The binder covers a mostly helical surface, part nonpolar and part charged, on an RNA polymerase sigma-70 region 4 domain-containing protein from Ruminococcus. Every structure and binding effect here is computed rather than measured.

Target sequence: MRHQRYIIERDSAKGVLHYGSEEELYKMSPYGLYEYEQEQQEAEYRALLRKAMYMALSDLQEWNPHWYELVTEYYLSEPRPTLEQVGERYGVSRQAVTKSIRKGMTVLRCHANMHLAELLNE

Starting minibinder: MSLKSLERLFEDIEEFKPIYVQYEPKKNGDLSEVHISFKGKTYIVIATKEEFKEILKKLVEEEDDE

Backbone model:
């Protein structure tokens, strides 16, 4: 059974289907059992997503090492650098860094979705 | 890589949604059903993993033209 827990919302629906805060979900549910089951499914989902993200990072590194380096430097370094600092390290403009990171993040999201779907189907 | 750093990446990845992909693997073969939302339209493609990666690469490059 596939788990399709996240919905990409389009602009036309008044009854927007989005995942509200945990507090809102508790207020909407008369049964704590439903909320407990949702918490357990979320923990399992996050563990698989984490694994899928590691696999997606490996895919990005193989596909485009430059985008991988920029994404990992910006998001995973301690302390976190500014986009300008990253640009200085790589000899490119802040705008070029931002564009490359956006492309890398798109690859990560889509590859993570692929890997996660396969993990959930096992 | 620390778990905290990966969680930061998770939180920001949803901000970059010009391309949304729903990937549905097929059990008996290397073909998958892929639902791609791009520029407000949804496409359904039957593809191998390799074909999916190639399609994604083209879409990512086209994204720059917006």
């Amino acid at each position: 059974m596939r788990h399709q827990r996240y919905i990409i919302e389009r602009d036309s629906a008044k009854g927007v289907l989005h995942y509200g805060s945990e507090e809102e979900l508790y207020k909407m549910s008369p049964y704590g059992l439903y909320e407990y089951e949702q918490e357990q499914q979320e923990a399992e989902y996050r563990a698989l997503l984490r694994k899928a993200m590691y696999m997606a990072l490996s895919d990005l590194q193989e596909w485009n090492p430059h985008w991988y380096e920029l994404v990992t430097e910006y998001y995973l370094s301690e302390p976190r650098p500014t986009l300008e600092q990253v640009g200085e390290r790589y000899g490119v403009s802040r705008q070029a860094v931002t564009k490359s990171i956006r492309k890398g993040m798109t690859v990560l999201r889509c590859h993570a979705n692929m890997h996660l779907a396969e993990l959930l189907n096992e | 890589m620390s778990l905290k750093s990966l969680e930061r990446l998770f939180e920001d990845i949803e901000e970059f949604k010009p391309i949304y992909v729903q990937y549905e693997p097929k059990k008996n073969g290397d073909l998958s059903e892929v639902h791609i939302s791009f520029k407000g339209k949804t496409y359904i493609v039957i593809a191998t993993k390799e074909e999916f990666k190639e399609i994604l690469k083209k879409l990512v490059e086209e994204e720059d033209d917006e």

Each trial mutates the parent, the best binder so far.

The starting design has no reliable pose, so its contacts are unknown. What do K17L, V21E and D64E do? The variant is predicted to bind more weakly. It also lacks a dependable pose, so contacts cannot explain why.

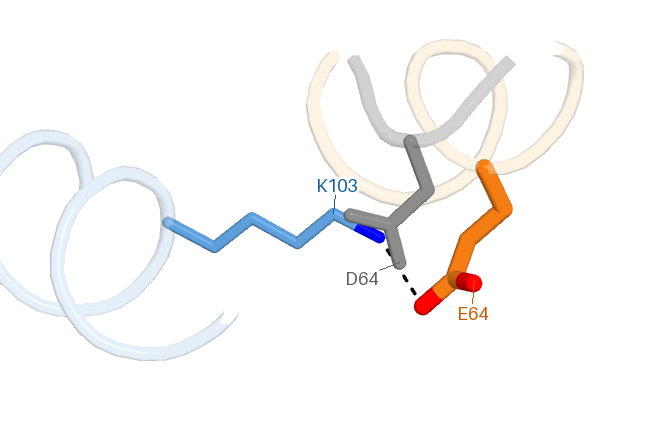
D64E near target K103, with the old side chain gray, the new one orange and the target blue. Here and below, any dashes link polar atoms that lie close in one sampled model; some don't hold up in repeat predictions, and the text doesn't count them.

How do E14Q, I19L, L56V and K57Q fare from the same start? They come out ahead in the prediction and are carried forward. A pose emerges: Q14 touches target R109 and hydrogen-bonds to target N113, while L19 rests on target T106 and makes a backbone hydrogen bond to R109. V56 meets target C110, and Q57 meets target W63. No single mutation can take the credit.

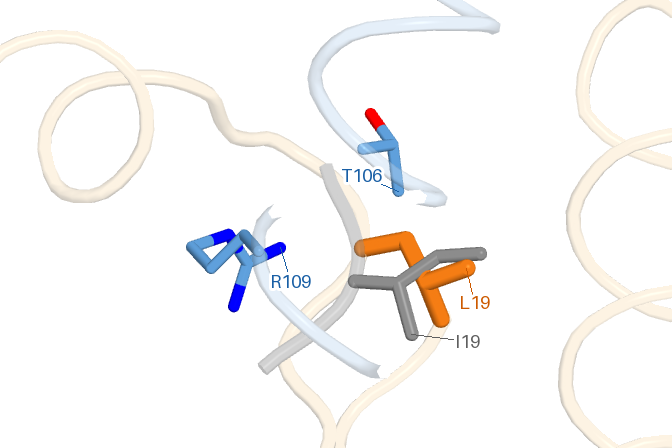
I19L beside target T106 and R109.

Binder F16 lies against target R102 and M105, with a backbone hydrogen bond to R109. Does F16Y matter? Predicted binding is essentially unchanged, and the parent stays. Tyrosine keeps those contacts and hydrogen-bonds to target Y75, perhaps only repaying the cost of taking its hydroxyl out of water.

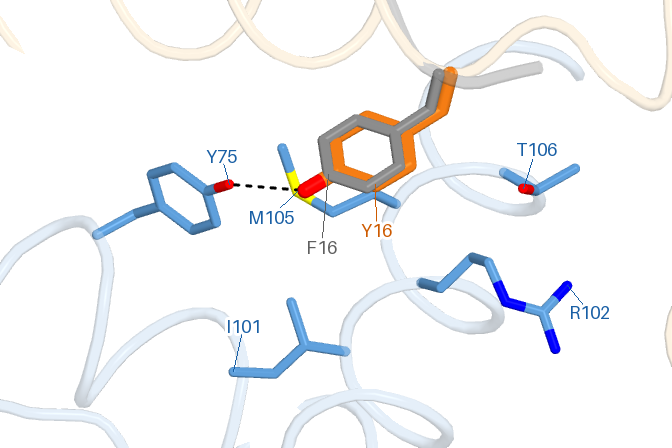
F16Y among target Y75, R102 and M105.

Binder D12, V56 and E61 touch target Y75, C110 and W63 respectively, while Y43 has no steady partner. What follows from D12E, Y43R, V56N and E61D? The calculation strongly disfavors them, and the pose becomes uncertain. Polar asparagine may suit the nonpolar C110 contact poorly.

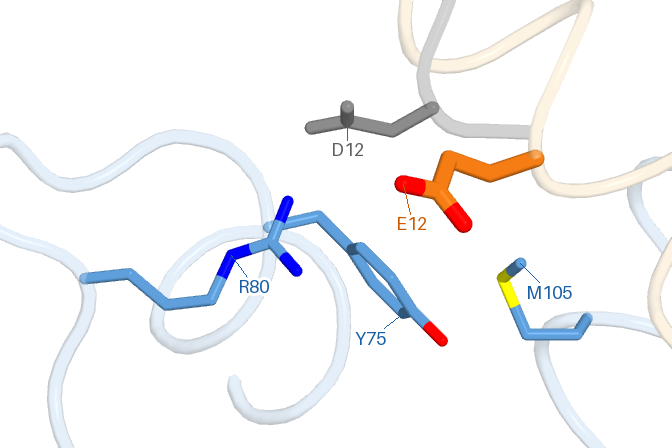
D12E near target Y75, R80 and M105.

Binder L6 and I13 share target M53, E7 forms salt bridges with target R46 and R50, and K49 touches target M114 and E118. What about L6F, E7Q, I13M and K49L? Together they are predicted to diminish binding. No clear pose remains; lost charge pairing or crowding around M53 could be responsible.

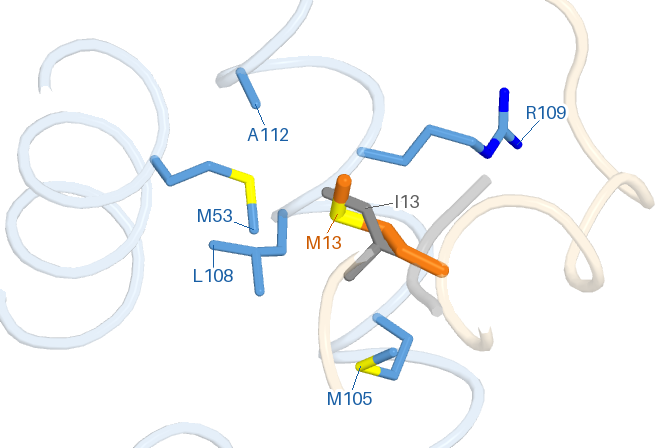
I13M among target M53, M105, L108 and R109.

Binder Y23 hydrogen-bonds to target E118, V60 nestles among target W67, K103, T106 and V107, and D64 pairs with K103. How does the design respond to Y23F, E33P, V60Y and D64Y? It comes out behind in the prediction, with no settled pose. Tyrosine may be too large at 60, and proline could disturb the binder's second strand, although E33 has no lasting target contact.

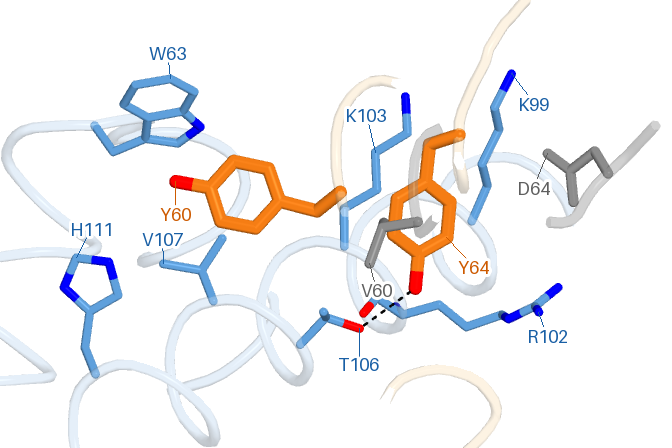
V60Y and D64Y near target W63, K103, T106 and V107.

Binder Q14, L19 and Q57 engage target N113, T106 and W63 respectively. What if Q14E, L19I and Q57K restore the starting residues, alongside V60L? Predicted binding is much weaker, and the pose is again unreliable. This suggests that some of the reverted positions matter, though V60L confounds the comparison.

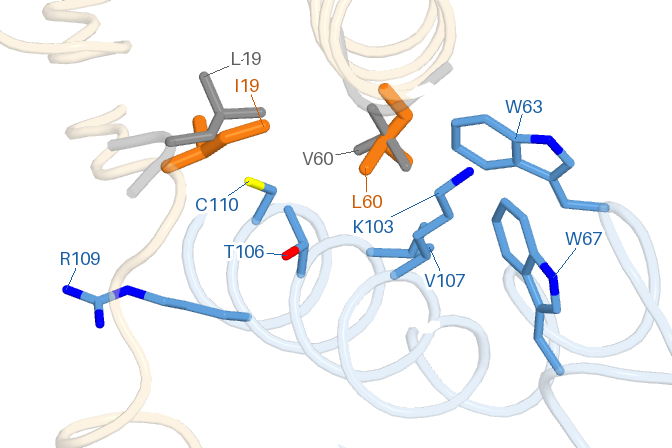
V60L and L19I with target W67, T106, V107 and R109.

Besides its hydrogen bond, binder Y23 lays its ring against target M114 and E118. What does Y23A do alone? The prediction is about level, so the parent is retained. Alanine only grazes target A117, while binder L19 gains a contact with target C110. The ring appears dispensable, or its loss is offset.

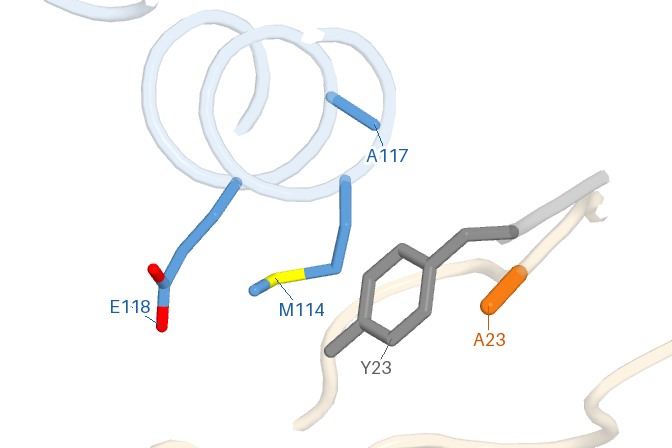
Y23A beside target M114, A117 and E118.

Binder E7 pairs with two target arginines, V21 touches target C110, and P25 meets target A117 and N121. Where do E7Q, V21M, P25I and E33G lead? They fall far behind in the prediction, leaving no trustworthy pose. Glutamine cannot keep the salt bridges, methionine may crowd C110, and glycine may loosen a binder strand.

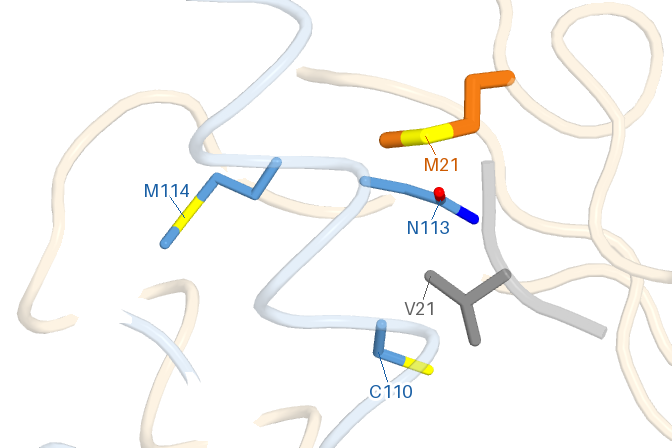
V21M near target C110, N113 and M114.

Binder K53 and E63 form salt bridges with target D59 and R102 respectively, S5 brushes target L76 and E78, and V60 adjoins target K103. What is the effect of S5P, K53R, V60H and E63R? They are predicted to diminish binding sharply, and no pose is assured. Arginine at 63 may repel R102, and histidine may fit poorly at 60.

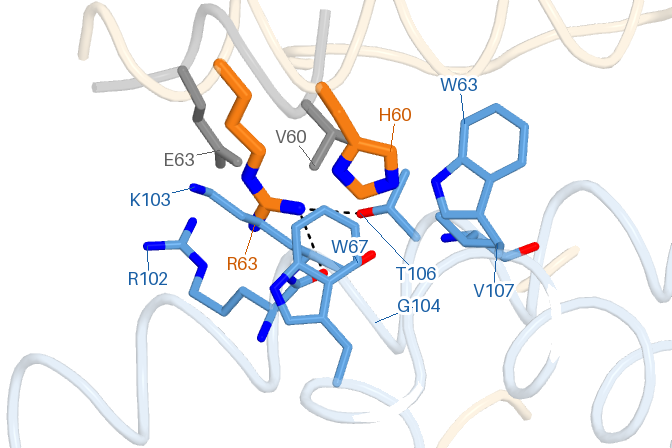
V60H and E63R near target W67, R102, K103 and T106.

Binder L19 covers target T106 and K49 lies by target E118, whereas binder E24 and K26 lack steady partners. How do L19A, E24A, K26S and K49E compare with the parent? The calculation disfavors them and cannot place the binder firmly. Alanine probably gives up packing, and glutamate at 49 may repel E118.

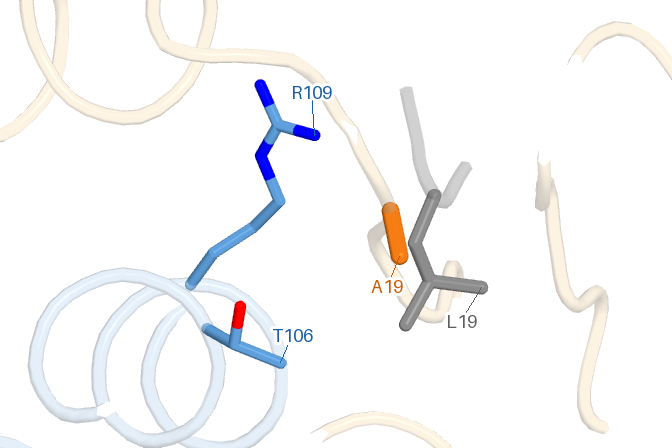
L19A beside target T106 and R109.

Binder L9 sits against target M53, Y75 and M105, and K53 pairs with target D59. What comes of L9N, E33D, K53E and V60Y? The variant is predicted to bind far more weakly, with its pose unresolved. Plausible causes include a polar amide in a nonpolar patch, like charges at D59, and bulk at 60.

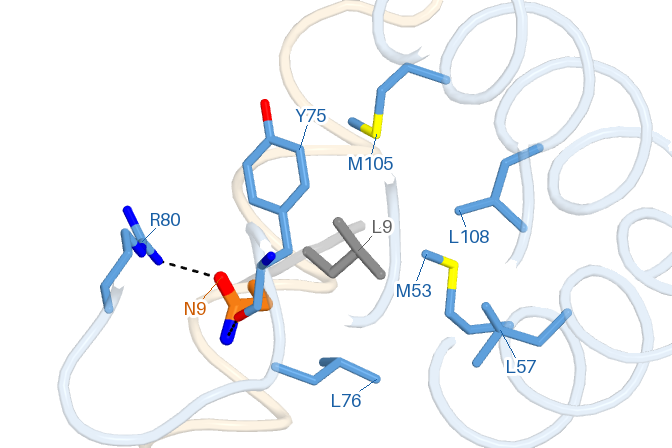
L9N among target M53, L57, Y75 and M105.

Binder F10 contacts target L49, M53, A112 and L116. What happens when F10M joins K53A and V60I, at the sites facing target D59 and V107? The set is heavily disfavored by the calculation and yields no definite pose. Losing both an aromatic ring and a salt bridge may explain this, but their shares are unknown.

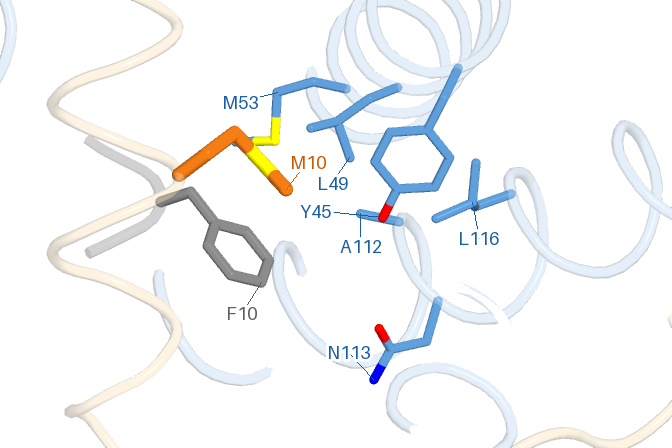
F10M among target L49, M53, A112 and L116.

Binder S5 skims target E78, F16 rests on target M105, V60 touches target W67 and V107, and K58 has no regular partner. How do S5R, F16Y, K58E and V60A fare? They are predicted to boost binding and define the new parent. R5 forms a salt bridge with E78 and hydrogen-bonds to the backbone of target L76 and S77. Y16 bonds to target Y75, A60 keeps only target T106, and binder E61 gains contacts with target W67 and K103. Since F16Y alone is neutral, the other mutations probably contribute, perhaps through arginine's long reach.

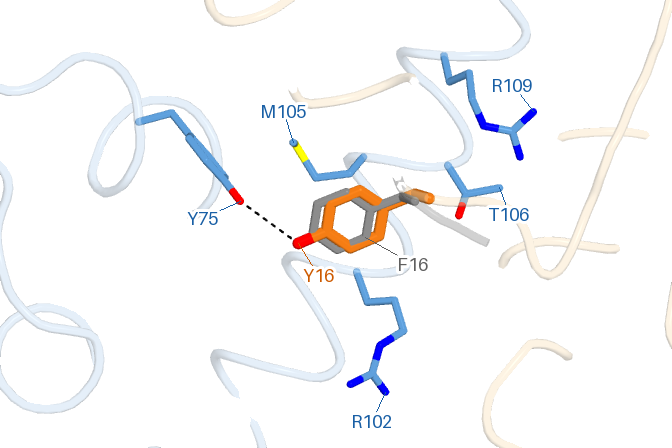
F16Y with target Y75, R102, M105 and R109.

Binder M1 touches target Y54 and L76, L3 meets target R50, Y23 bonds to target E118, and A60 touches target T106. What do M1Q, L3E, Y23T and A60V bring? The design comes out behind in the prediction. E3 gains a salt bridge with R50 and V60 recovers its broader packing, but Q1 and T23 hold no steady contacts, and binder L9 loses target L76. The lost packing may outweigh the gains.

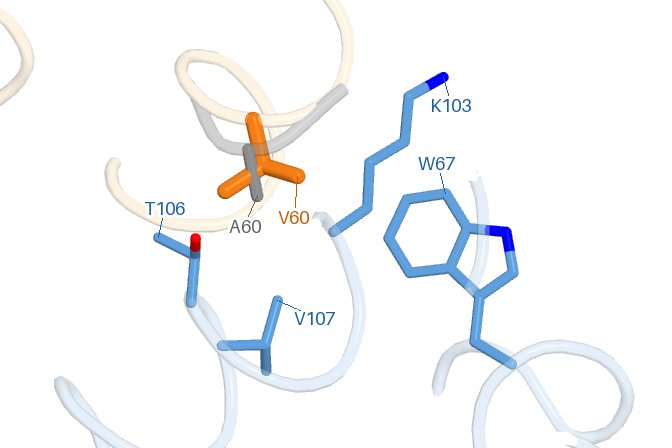
A60V among target W67, K103, T106 and V107.

Binder I13 contacts target M53, M105, L108 and R109, E61 touches target W67, and E63 now hydrogen-bonds to target T106. What results from I13A, E61K and E63I? The variant is predicted to bind more tightly and becomes the parent. A13 retains only R109, K61 meets target W63, and I63 lies along target R102, K103 and T106. Binder L9 gains target L57 and L108, so the smaller residue at 13 may let the helix settle differently.

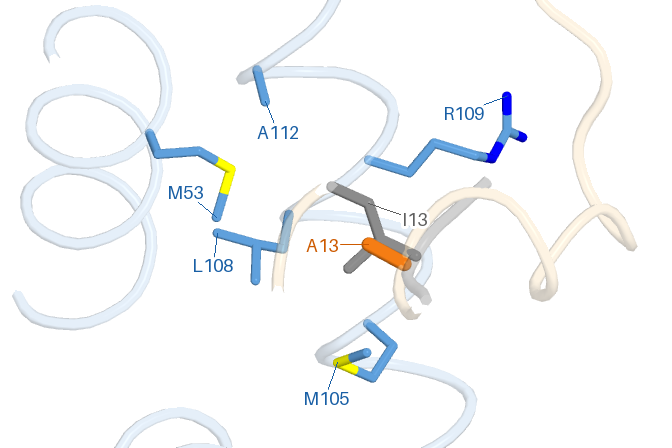
I13A among target M53, M105, L108 and R109.

Binder P18, in a loop, only grazes target T106. Does P18A make a difference? It is favored by the calculation and is kept. A18 has no steady target contact, and binder Q14 stops packing against target R109, so contacts do not explain the gain. Removing proline's backbone constraint may relax the loop.

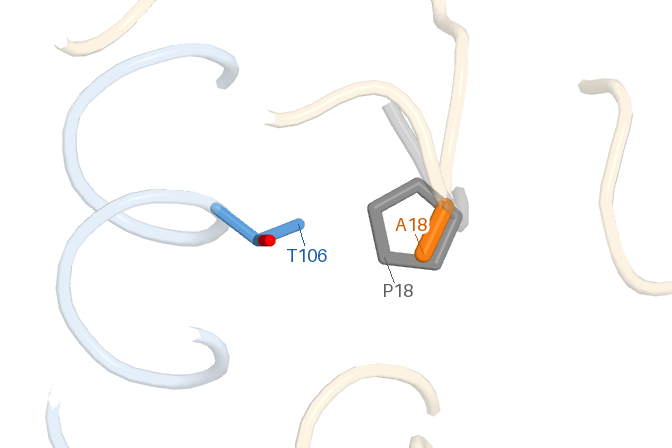
P18A near target T106.

This last variant is the best overall, predicted to bind far more tightly than the start, with a confidently modelled interface: MSLKRLERLFEDAQEYKALYVQYEPKKNGDLSEVHISFKGKTYIVIATKEEFKEIVQELAKEIDDE

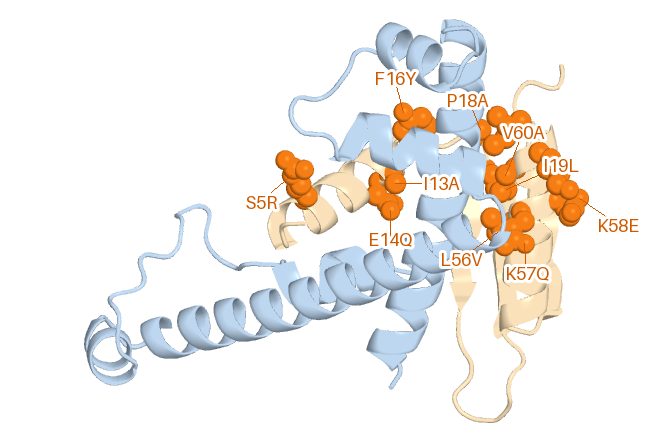
The final complex, with the target pale blue, the binder pale orange and side chains that differ from the start as orange spheres.

The predictions favor a binder whose first helix lays nonpolar L9 and F10 around target M53, flanked by positive R5 facing target E78 and negative E7 facing target R50. Binder Y16 and L19 hold target R109 through backbone hydrogen bonds, and the amide of Q14 bonds to target N113. Nonpolar L19, V21, F52 and V56 of the binder surround target C110, while K53 pairs with target D59, Q57 meets target W63, and I63 covers target T106.

The favored design has alanine at binder positions 13, 18 and 60, though only 18 is tested alone, and the ring at 23 appears optional. The calculations disfavor combinations that put polar residues at binder 9 or 56, remove the charge at 7 or 53, or place anything larger than valine at 60.